Designing a helical minibinder against a single-stranded DNA-binding protein

The site on this Chitinophagaceae single-stranded DNA-binding protein poses a problem of mixed chemistry. Its strands display arginines and lysine alongside glutamates, aromatic rings and aliphatic side chains, so a binder has to cover greasy patches while finding partners for the charges beside them. All structures and effects on binding described here come from prediction, and none has been measured in a laboratory.

The target sequence: MSNVKNNVQLIGHMGADPEVRTLENGTKMTRIRLATTERYKNKQGVWQDETTWHNIVAWEGVAEKAEKFLKKGAHILLEGKLTSRHYTSPNNEKKFVYEVRATNFILLDKKEMEKSSTHNAVEKEEALPF

The starting 80-residue binder: SRDNIQFIRFIYEDPRKLIKKEPEKAVEEIVGLLGSYIDFLEDKGMTAEAAEAERKADQIEAKFAKSPMAGYEMMAAIIQ

Folding the sequences together gives this model.
């Protein structure tokens, strides 16, 4: 079940292998770099591609799942939360920092689905920009 | 403390050099990570642990206002 009040859903490809770390207190963390590509029609009627890179963090169980099942090039559906935090900069400005925290992901490749317990429940077709 | 440095190095080759060269970027990455961790603890219902993490994050962030290197060193000592 997703949190409908604060929910981020991304479908894309891993840009690199996940970076996994186990901290001294036993907490596991994984950094996930995900690329999403969208098509749009410009003012001249020509289709364009726009790729956005997402920096995503996962903790504990989700981090462990990422370590086990993700690799560069993997095609996934990722679900997460937008988190924010503020701090005061040296010039006394309040600044906000935003992060996507992964809460789950699903592998969309058939072969990767057979290796993981994740079932493909989403459409795999290349989407037209809508 | 080395694990914390390796965590930052995932994005950059030398995290101490990054803090000197690109201090605002390094601070933003650390602050973002702290916020994500606190949110994770709150979602798990670990309220006491989230409150402790919040106190530690406030201390780290106060040091960033004075010196990015001091804040980075405090984070490394706390999170380990």

Helix 2 of the binder lies across the strands, reaching the target's Tyr87, Val97, Trp59 and Arg101. Helix 1 meets the target's Arg21 and Met29, and helix 3 offers acidic side chains to its Arg85. Every mutation is in the binder, and each mutant is compared with the parent sequence, meaning the best design up to that point.

Against the parent sequence, Glu28Ser likely ties on binding. The helix 2 glutamate rests against the target's Val97, whereas serine only grazes Val97 and Tyr87. That contact seems to contribute little, and the parent sequence stays.

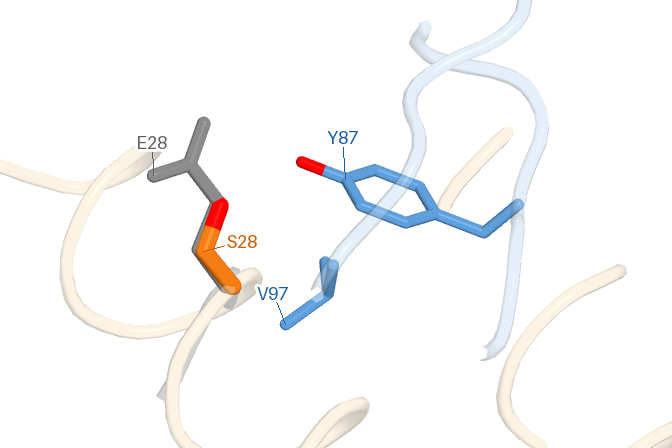
Glu28Ser beside the target's Tyr87 and Val97, with the old side chain gray, the new one orange and target residues blue. The close-ups each come from a single predicted structure, whose polar contacts are dashed; the description keeps to bonds found in a majority of the models.

Ser36Trp is predicted to render the binder far less sticky toward the target. Ser36, on helix 2, hydrogen bonds to the target's Trp59, and with tryptophan there the complex cannot be modelled reliably. An indole is probably too bulky for this spot.

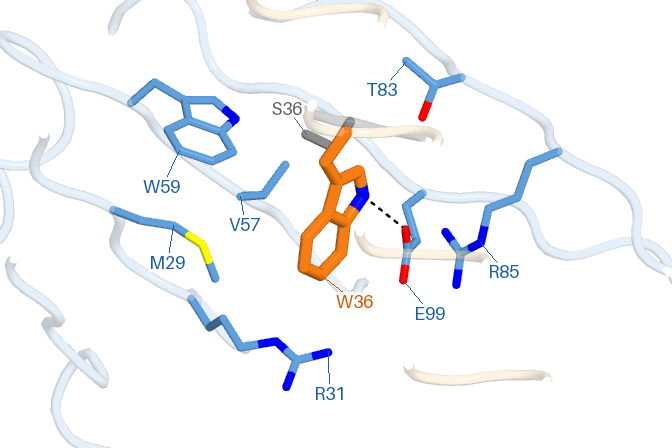
Ser36Trp among the target's Val57, Trp59, Thr83 and Glu99.

What Glu54Asp/Glu61Asp produces is essentially unaltered predicted binding. Both helix 3 glutamates form salt bridges with the target's Arg85. Asp54 keeps its bridge and adds a hydrogen bond through its backbone, while Asp61 gives up Arg85, stays against the target's Tyr87 and hydrogen bonds to its Thr88. Gains and losses may cancel, and neither mutation is kept.

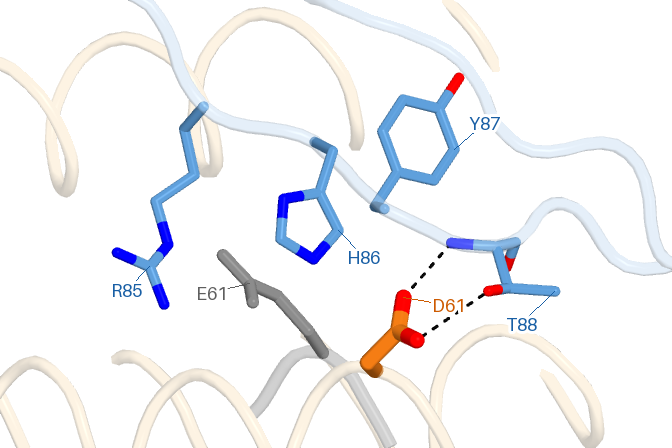
Glu61Asp near the target's Arg85, Tyr87 and Thr88.

Ile11Thr/Ser36Asn likely beats the parent sequence on binding. On helix 1, Ile11 has no lasting target contact, and threonine only brushes the target's Glu19 and Arg33. Asn36 keeps the hydrogen bond to the target's Trp59, adds others to Glu99 and the Val100 backbone, and nestles against Val57 and Arg101. The binder's Tyr37 also reaches the target's Leu23. An amide both donates and accepts hydrogen bonds, making Asn36 the plausible contributor, though the mutations are not separated. Both are carried forward.

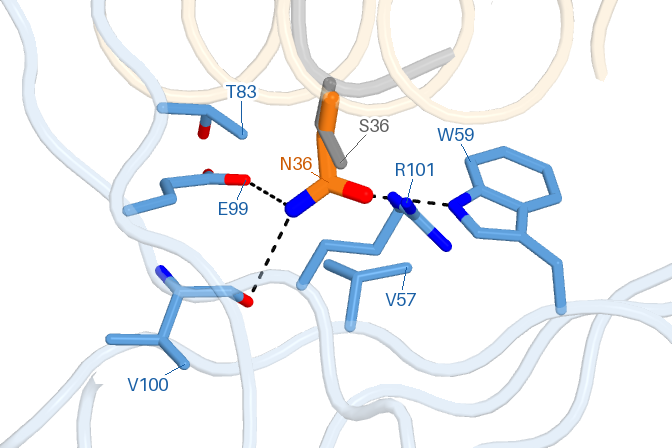
Ser36Asn with the target's Val57, Trp59, Glu99, Val100 and Arg101.

Glu61Val leaves the binder less sticky in the prediction. The glutamate lies along the target's Arg85 and pairs with its charge, while valine meets Tyr87 instead. In this setting, a small hydrophobic contact apparently does not repay the lost salt bridge, and the mutant is set aside.

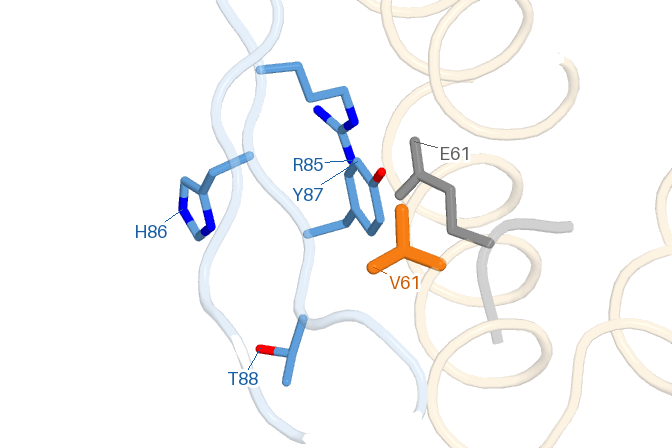
Glu61Val beside the target's Arg85 and Tyr87.

Val27Leu/Val31Asp produces much weaker predicted binding, with no dependable placement on the target. On helix 2, Val27 touches the target's Tyr87, and Val31 sits among its Arg85, Tyr87 and Val97. Burying a carboxylate in that largely greasy patch could be costly despite the nearby arginine, but the larger leucine may share the blame.

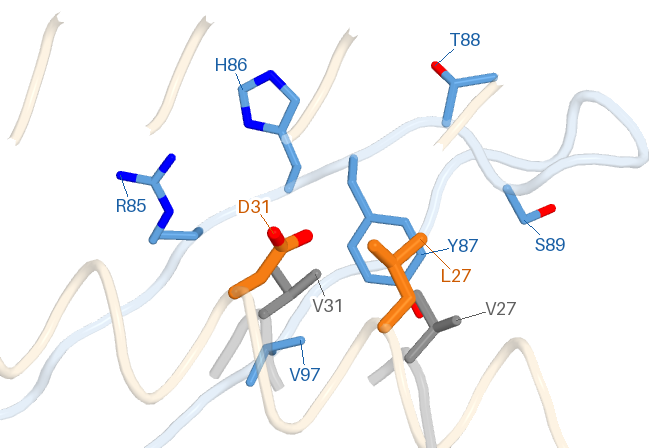
Val27Leu/Val31Asp near the target's Arg85, Tyr87 and Val97.

Against the parent sequence, Asn36Asp likely loses on binding. Aspartate retains the contacts with the target's Val57, Arg101 and Trp59, but loses the hydrogen bonds to Glu99 and the Val100 backbone and puts a negative charge beside Glu99. Since the shape hardly changes, the result points to the value of a neutral hydrogen bond donor here.

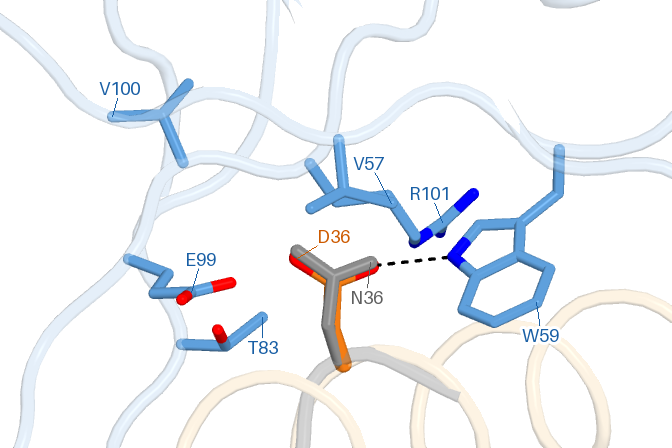
Asn36Asp with the target's Trp59, Glu99, Val100 and Arg101.

Glu54Tyr is expected to make the binder less sticky. The salt bridge to the target's Arg85 gives way to a glancing contact from tyrosine. Aspartate preserved that bridge in a mutant that tied, so position 54 seems to need charge more than a particular length.

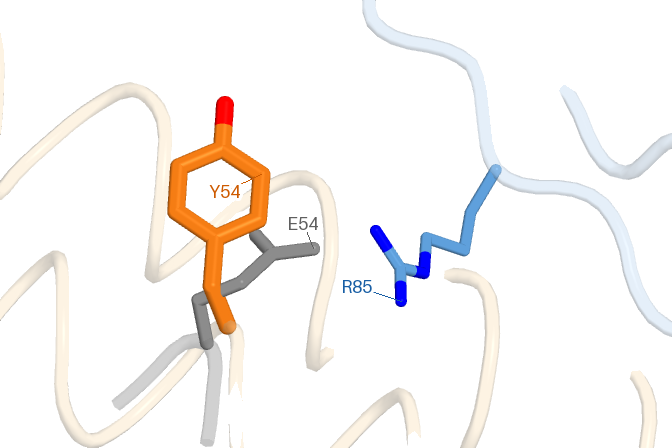
Glu54Tyr next to the target's Arg85.

What Ala57Pro/Phe64Ile produces in the model is far weaker binding. In helix 3, Ala57 only skims the target's Arg85 and Phe64 its Pro90. Proline moves against Arg85, and isoleucine makes no lasting contact. The binder's Phe10 gains the target's Trp53, but its Asp58 and Glu61 both lose their bridges to Arg85. Proline may distort the helix carrying those acids, although Phe64Ile could matter too.

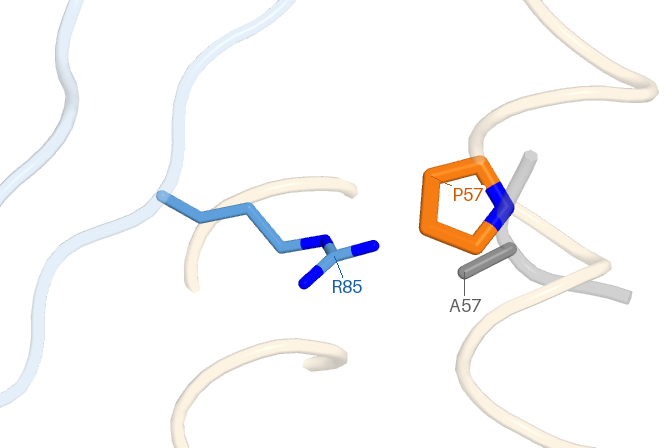
Ala57Pro next to the target's Arg85.

Pro15Glu/Glu61Val likely wins on binding by a wide margin. Pro15, on helix 1, hardly reaches the target's Arg21, whereas Glu15 forms a salt bridge with its Arg31. Val61 again trades Arg85 for Tyr87. The binder also resettles: its Asp3 and Gln6 engage the target's Asn25 and Leu23, respectively, while its Leu33 leaves Val57 and Trp59 and its Tyr37 leaves Leu23. Because Glu61Val alone lost against the same parent sequence, the gain appears to depend on Pro15Glu, through the new charge pair, a helix freed of proline, or both. This mutant becomes the parent sequence.

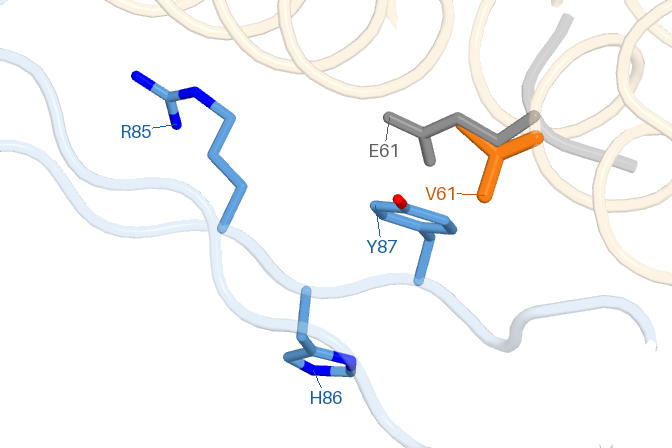
Glu61Val, from the Pro15Glu/Glu61Val mutant, near the target's Arg85 and Tyr87.

Asp3Glu/Asn36His renders the modelled binder much less sticky. On helix 1, Asp3 hydrogen bonds to the target's Asn25; the longer glutamate still touches Asn25 but loses that bond and approaches the target's negative Glu24. His36 touches more of the strands than asparagine and exchanges a hydrogen bond to the target's Trp59 for one to Glu99. The binder's Glu29 also comes near Glu99, and its Lys44 leaves the target's Glu60. Repulsion and crowding are both plausible, and neither mutation can be singled out.

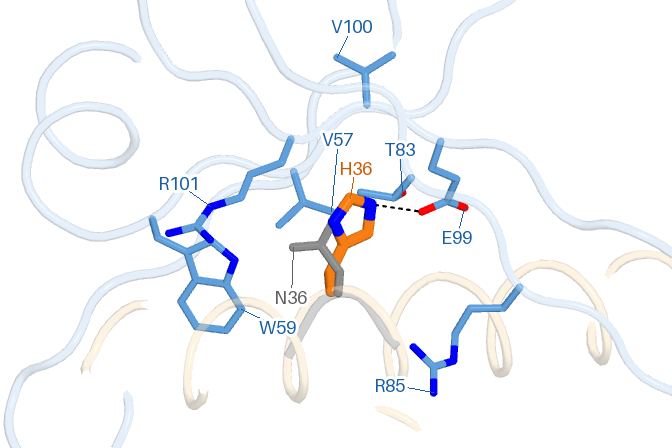
Asn36His among the target's Val57, Trp59, Thr83, Glu99 and Arg101.

Val31Ile produces about the same predicted binding. Isoleucine keeps valine's contacts with the target's Arg85 and Tyr87 but drops Val97. The patch appears to tolerate a slightly larger branched hydrophobe without rewarding it, so valine stays.

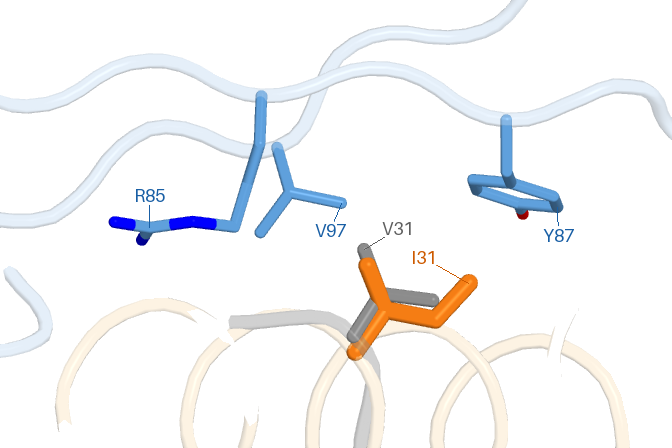
Val31Ile with the target's Arg85, Tyr87 and Val97.

Against the parent sequence, Phe10Leu likely loses heavily on binding. The helix 1 ring lies against the target's Arg21 and Leu23, and leucine holds neither. The binder moves, and its Asp3 and Gln6 lose the target's Asn25 and Leu23. New salt bridges, from binder Glu15 to target Arg21 and binder Glu24 to target Lys95, do not compensate. The broad aromatic face probably anchors this helix.

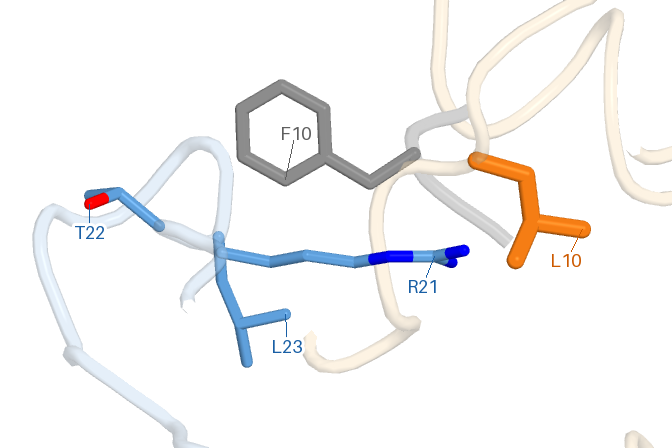
Phe10Leu beside the target's Arg21, Thr22 and Leu23.

Glu28Phe/Gly35Pro is predicted to leave the binder far less sticky. Phe28 touches the target's Val97 just as glutamate does. Gly35 scarcely meets the target's Arg85, while proline presses against Thr83, Ser84 and Arg85. Some contacts appear elsewhere, but the binder's Gln6 loses the target's Leu23 and Glu24, and its Glu15 loses Arg31. A proline in the middle of helix 2 is the natural suspect, though the phenylalanine is not tested alone.

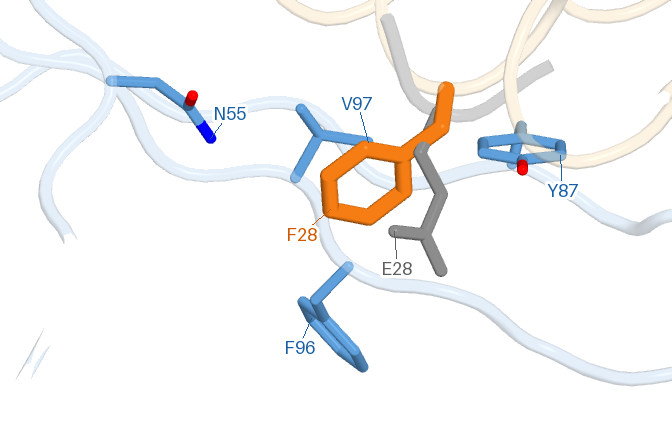
Glu28Phe near the target's Tyr87 and Val97.

What Ala50Leu produces is tighter predicted binding. Neither side chain at this helix 3 position makes lasting contact with the target, so direct contacts do not explain the gain. Elsewhere, the binder's Asp3 adds a hydrogen bond to the backbone of the target's Asn25, and its Glu29 adds one to Asn55. Leucine might steady the binder's own fold. It joins the parent sequence.

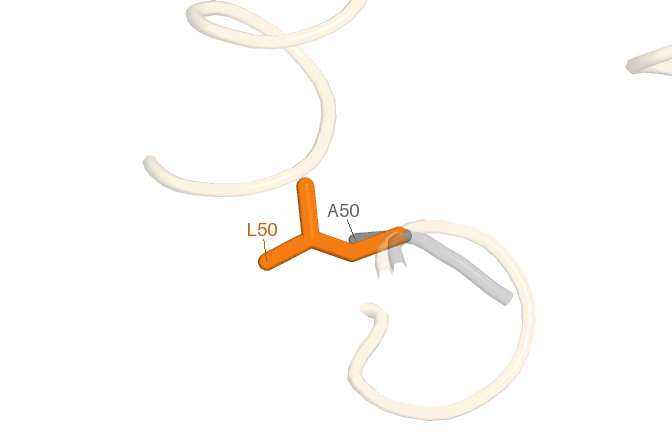
Ala50Leu, with no target residue close enough to be drawn.

Leu33Pro likely loses badly on binding. Leu33 rests against the target's Arg31, and with proline the model finds no convincing arrangement of the complex. Proline lacks the backbone NH that a helix needs, so the damage may extend along helix 2, well beyond the lost side chain.

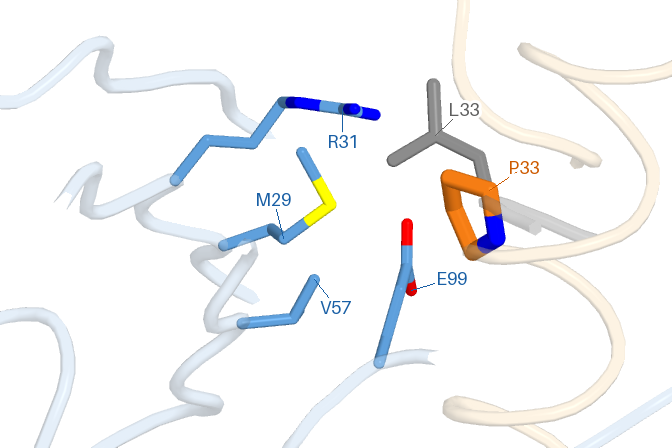
Leu33Pro near the target's Met29, Arg31 and Val57.

Phe40Leu/Asp43Met makes the binder far less sticky in the prediction, again with no reliable complex. On helix 2, Phe40 covers the target's Thr27, Trp59 and Glu60, and Asp43 forms a salt bridge with its Arg101. The mutant removes an aromatic ring and a charge pair together, and either loss could be responsible.

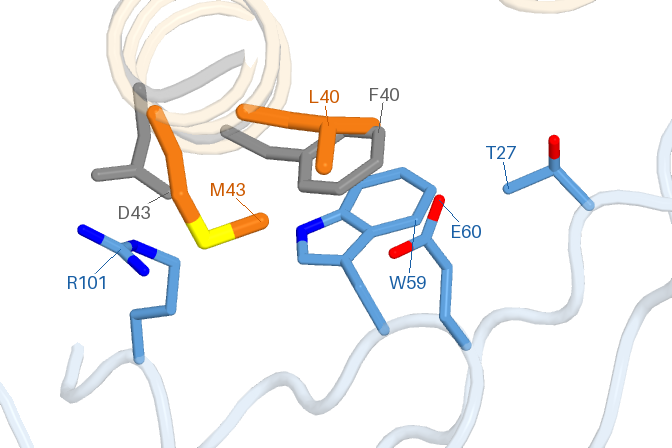
Phe40Leu/Asp43Met with the target's Thr27, Trp59, Glu60 and Arg101.

Val61Ile produces little change in computed binding. Isoleucine keeps the contact with the target's Tyr87 and also reaches Arg85, while the binder's Phe10 slips off the target's Thr22. The extra carbon brings no evident benefit, and valine is retained.

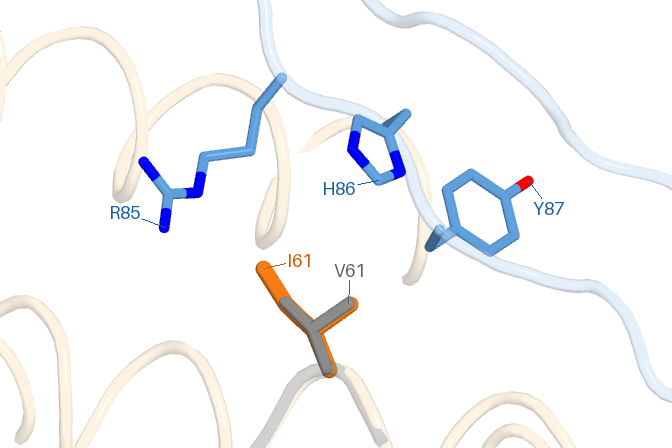
Val61Ile beside the target's Arg85 and Tyr87.

Against the parent sequence, Gln6Ser/Phe7Tyr likely loses by a wide margin. On helix 1, Gln6 lies against the target's Leu23 and Glu24 and hydrogen bonds to the Glu24 backbone, while Phe7 sits against its Met29 and Trp59. Neither replacement keeps a lasting contact. The binder repositions and its Asp3 lets go of the target's Asn25, despite some new contacts from binder Glu15 and Leu33. Serine may be too short, or the tyrosine hydroxyl unwelcome in a greasy spot.

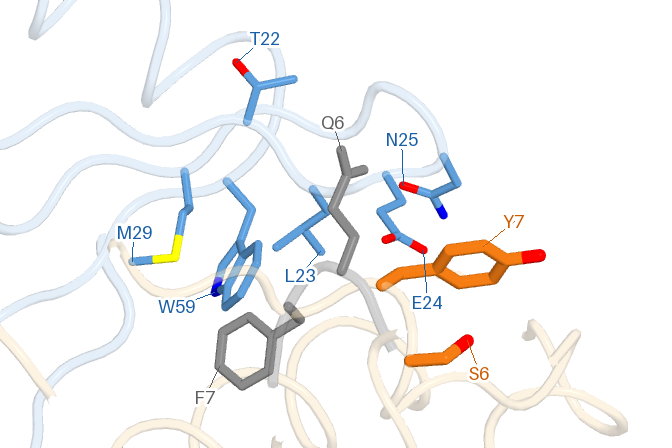
Gln6Ser/Phe7Tyr near the target's Leu23, Glu24, Met29 and Trp59.

The best design overall carries Ile11Thr/Pro15Glu/Ser36Asn/Ala50Leu/Glu61Val. It is predicted to bind far better than the starting binder, and its interface is modelled with confidence.

Its sequence: SRDNIQFIRFTYEDERKLIKKEPEKAVEEIVGLLGNYIDFLEDKGMTAELAEAERKADQIVAKFAKSPMAGYEMMAAIIQ

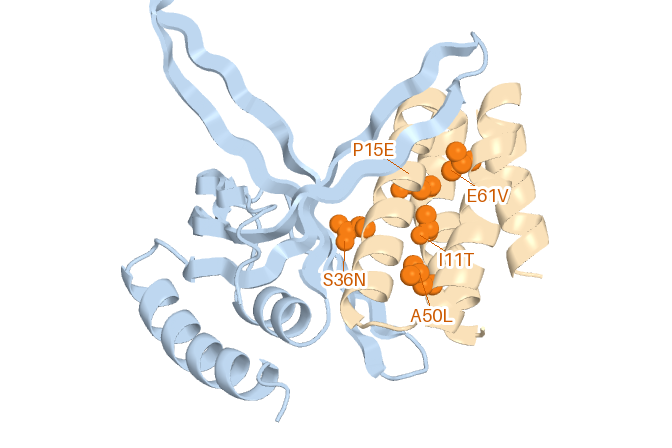
The final complex, with the target pale blue, the binder pale orange and side chains that differ from the start shown as orange spheres.

The predictions favor a binder with well-fitted hydrophobic anchors surrounded by matched charges. Helix 2 carries the center, with valine or isoleucine at 31 against the target's Arg85 and Tyr87, Val27 alongside, and Phe40 over the target's Trp59. At binder position 36 they favor a compact, neutral amide that can hydrogen bond to the target's Trp59, Glu99 and Val100 backbone. On helix 1, the clearest need is the ring of Phe10 against the target's Arg21 and Leu23. Phe7, Gln6 and Asp3 extend that contact, though the evidence for them, as for Val27 and Phe40, comes from paired mutations.

Around these anchors, the models favor acids facing the target's basic residues: binder Glu15 at Arg31, Asp39 at Lys81 and Arg101, Asp43 at Arg101, and Glu54 and Asp58 at Arg85. Leucine is favored at binder position 50, away from the interface. Position 28 tolerates serine, and 61 takes valine or isoleucine once Glu15 is present. The predictions argue against bulk or negative charge at 36, losing the acid at 54 and shrinking the ring at 10. They also disfavor proline within the contact helices and, less certainly, a charge at 31.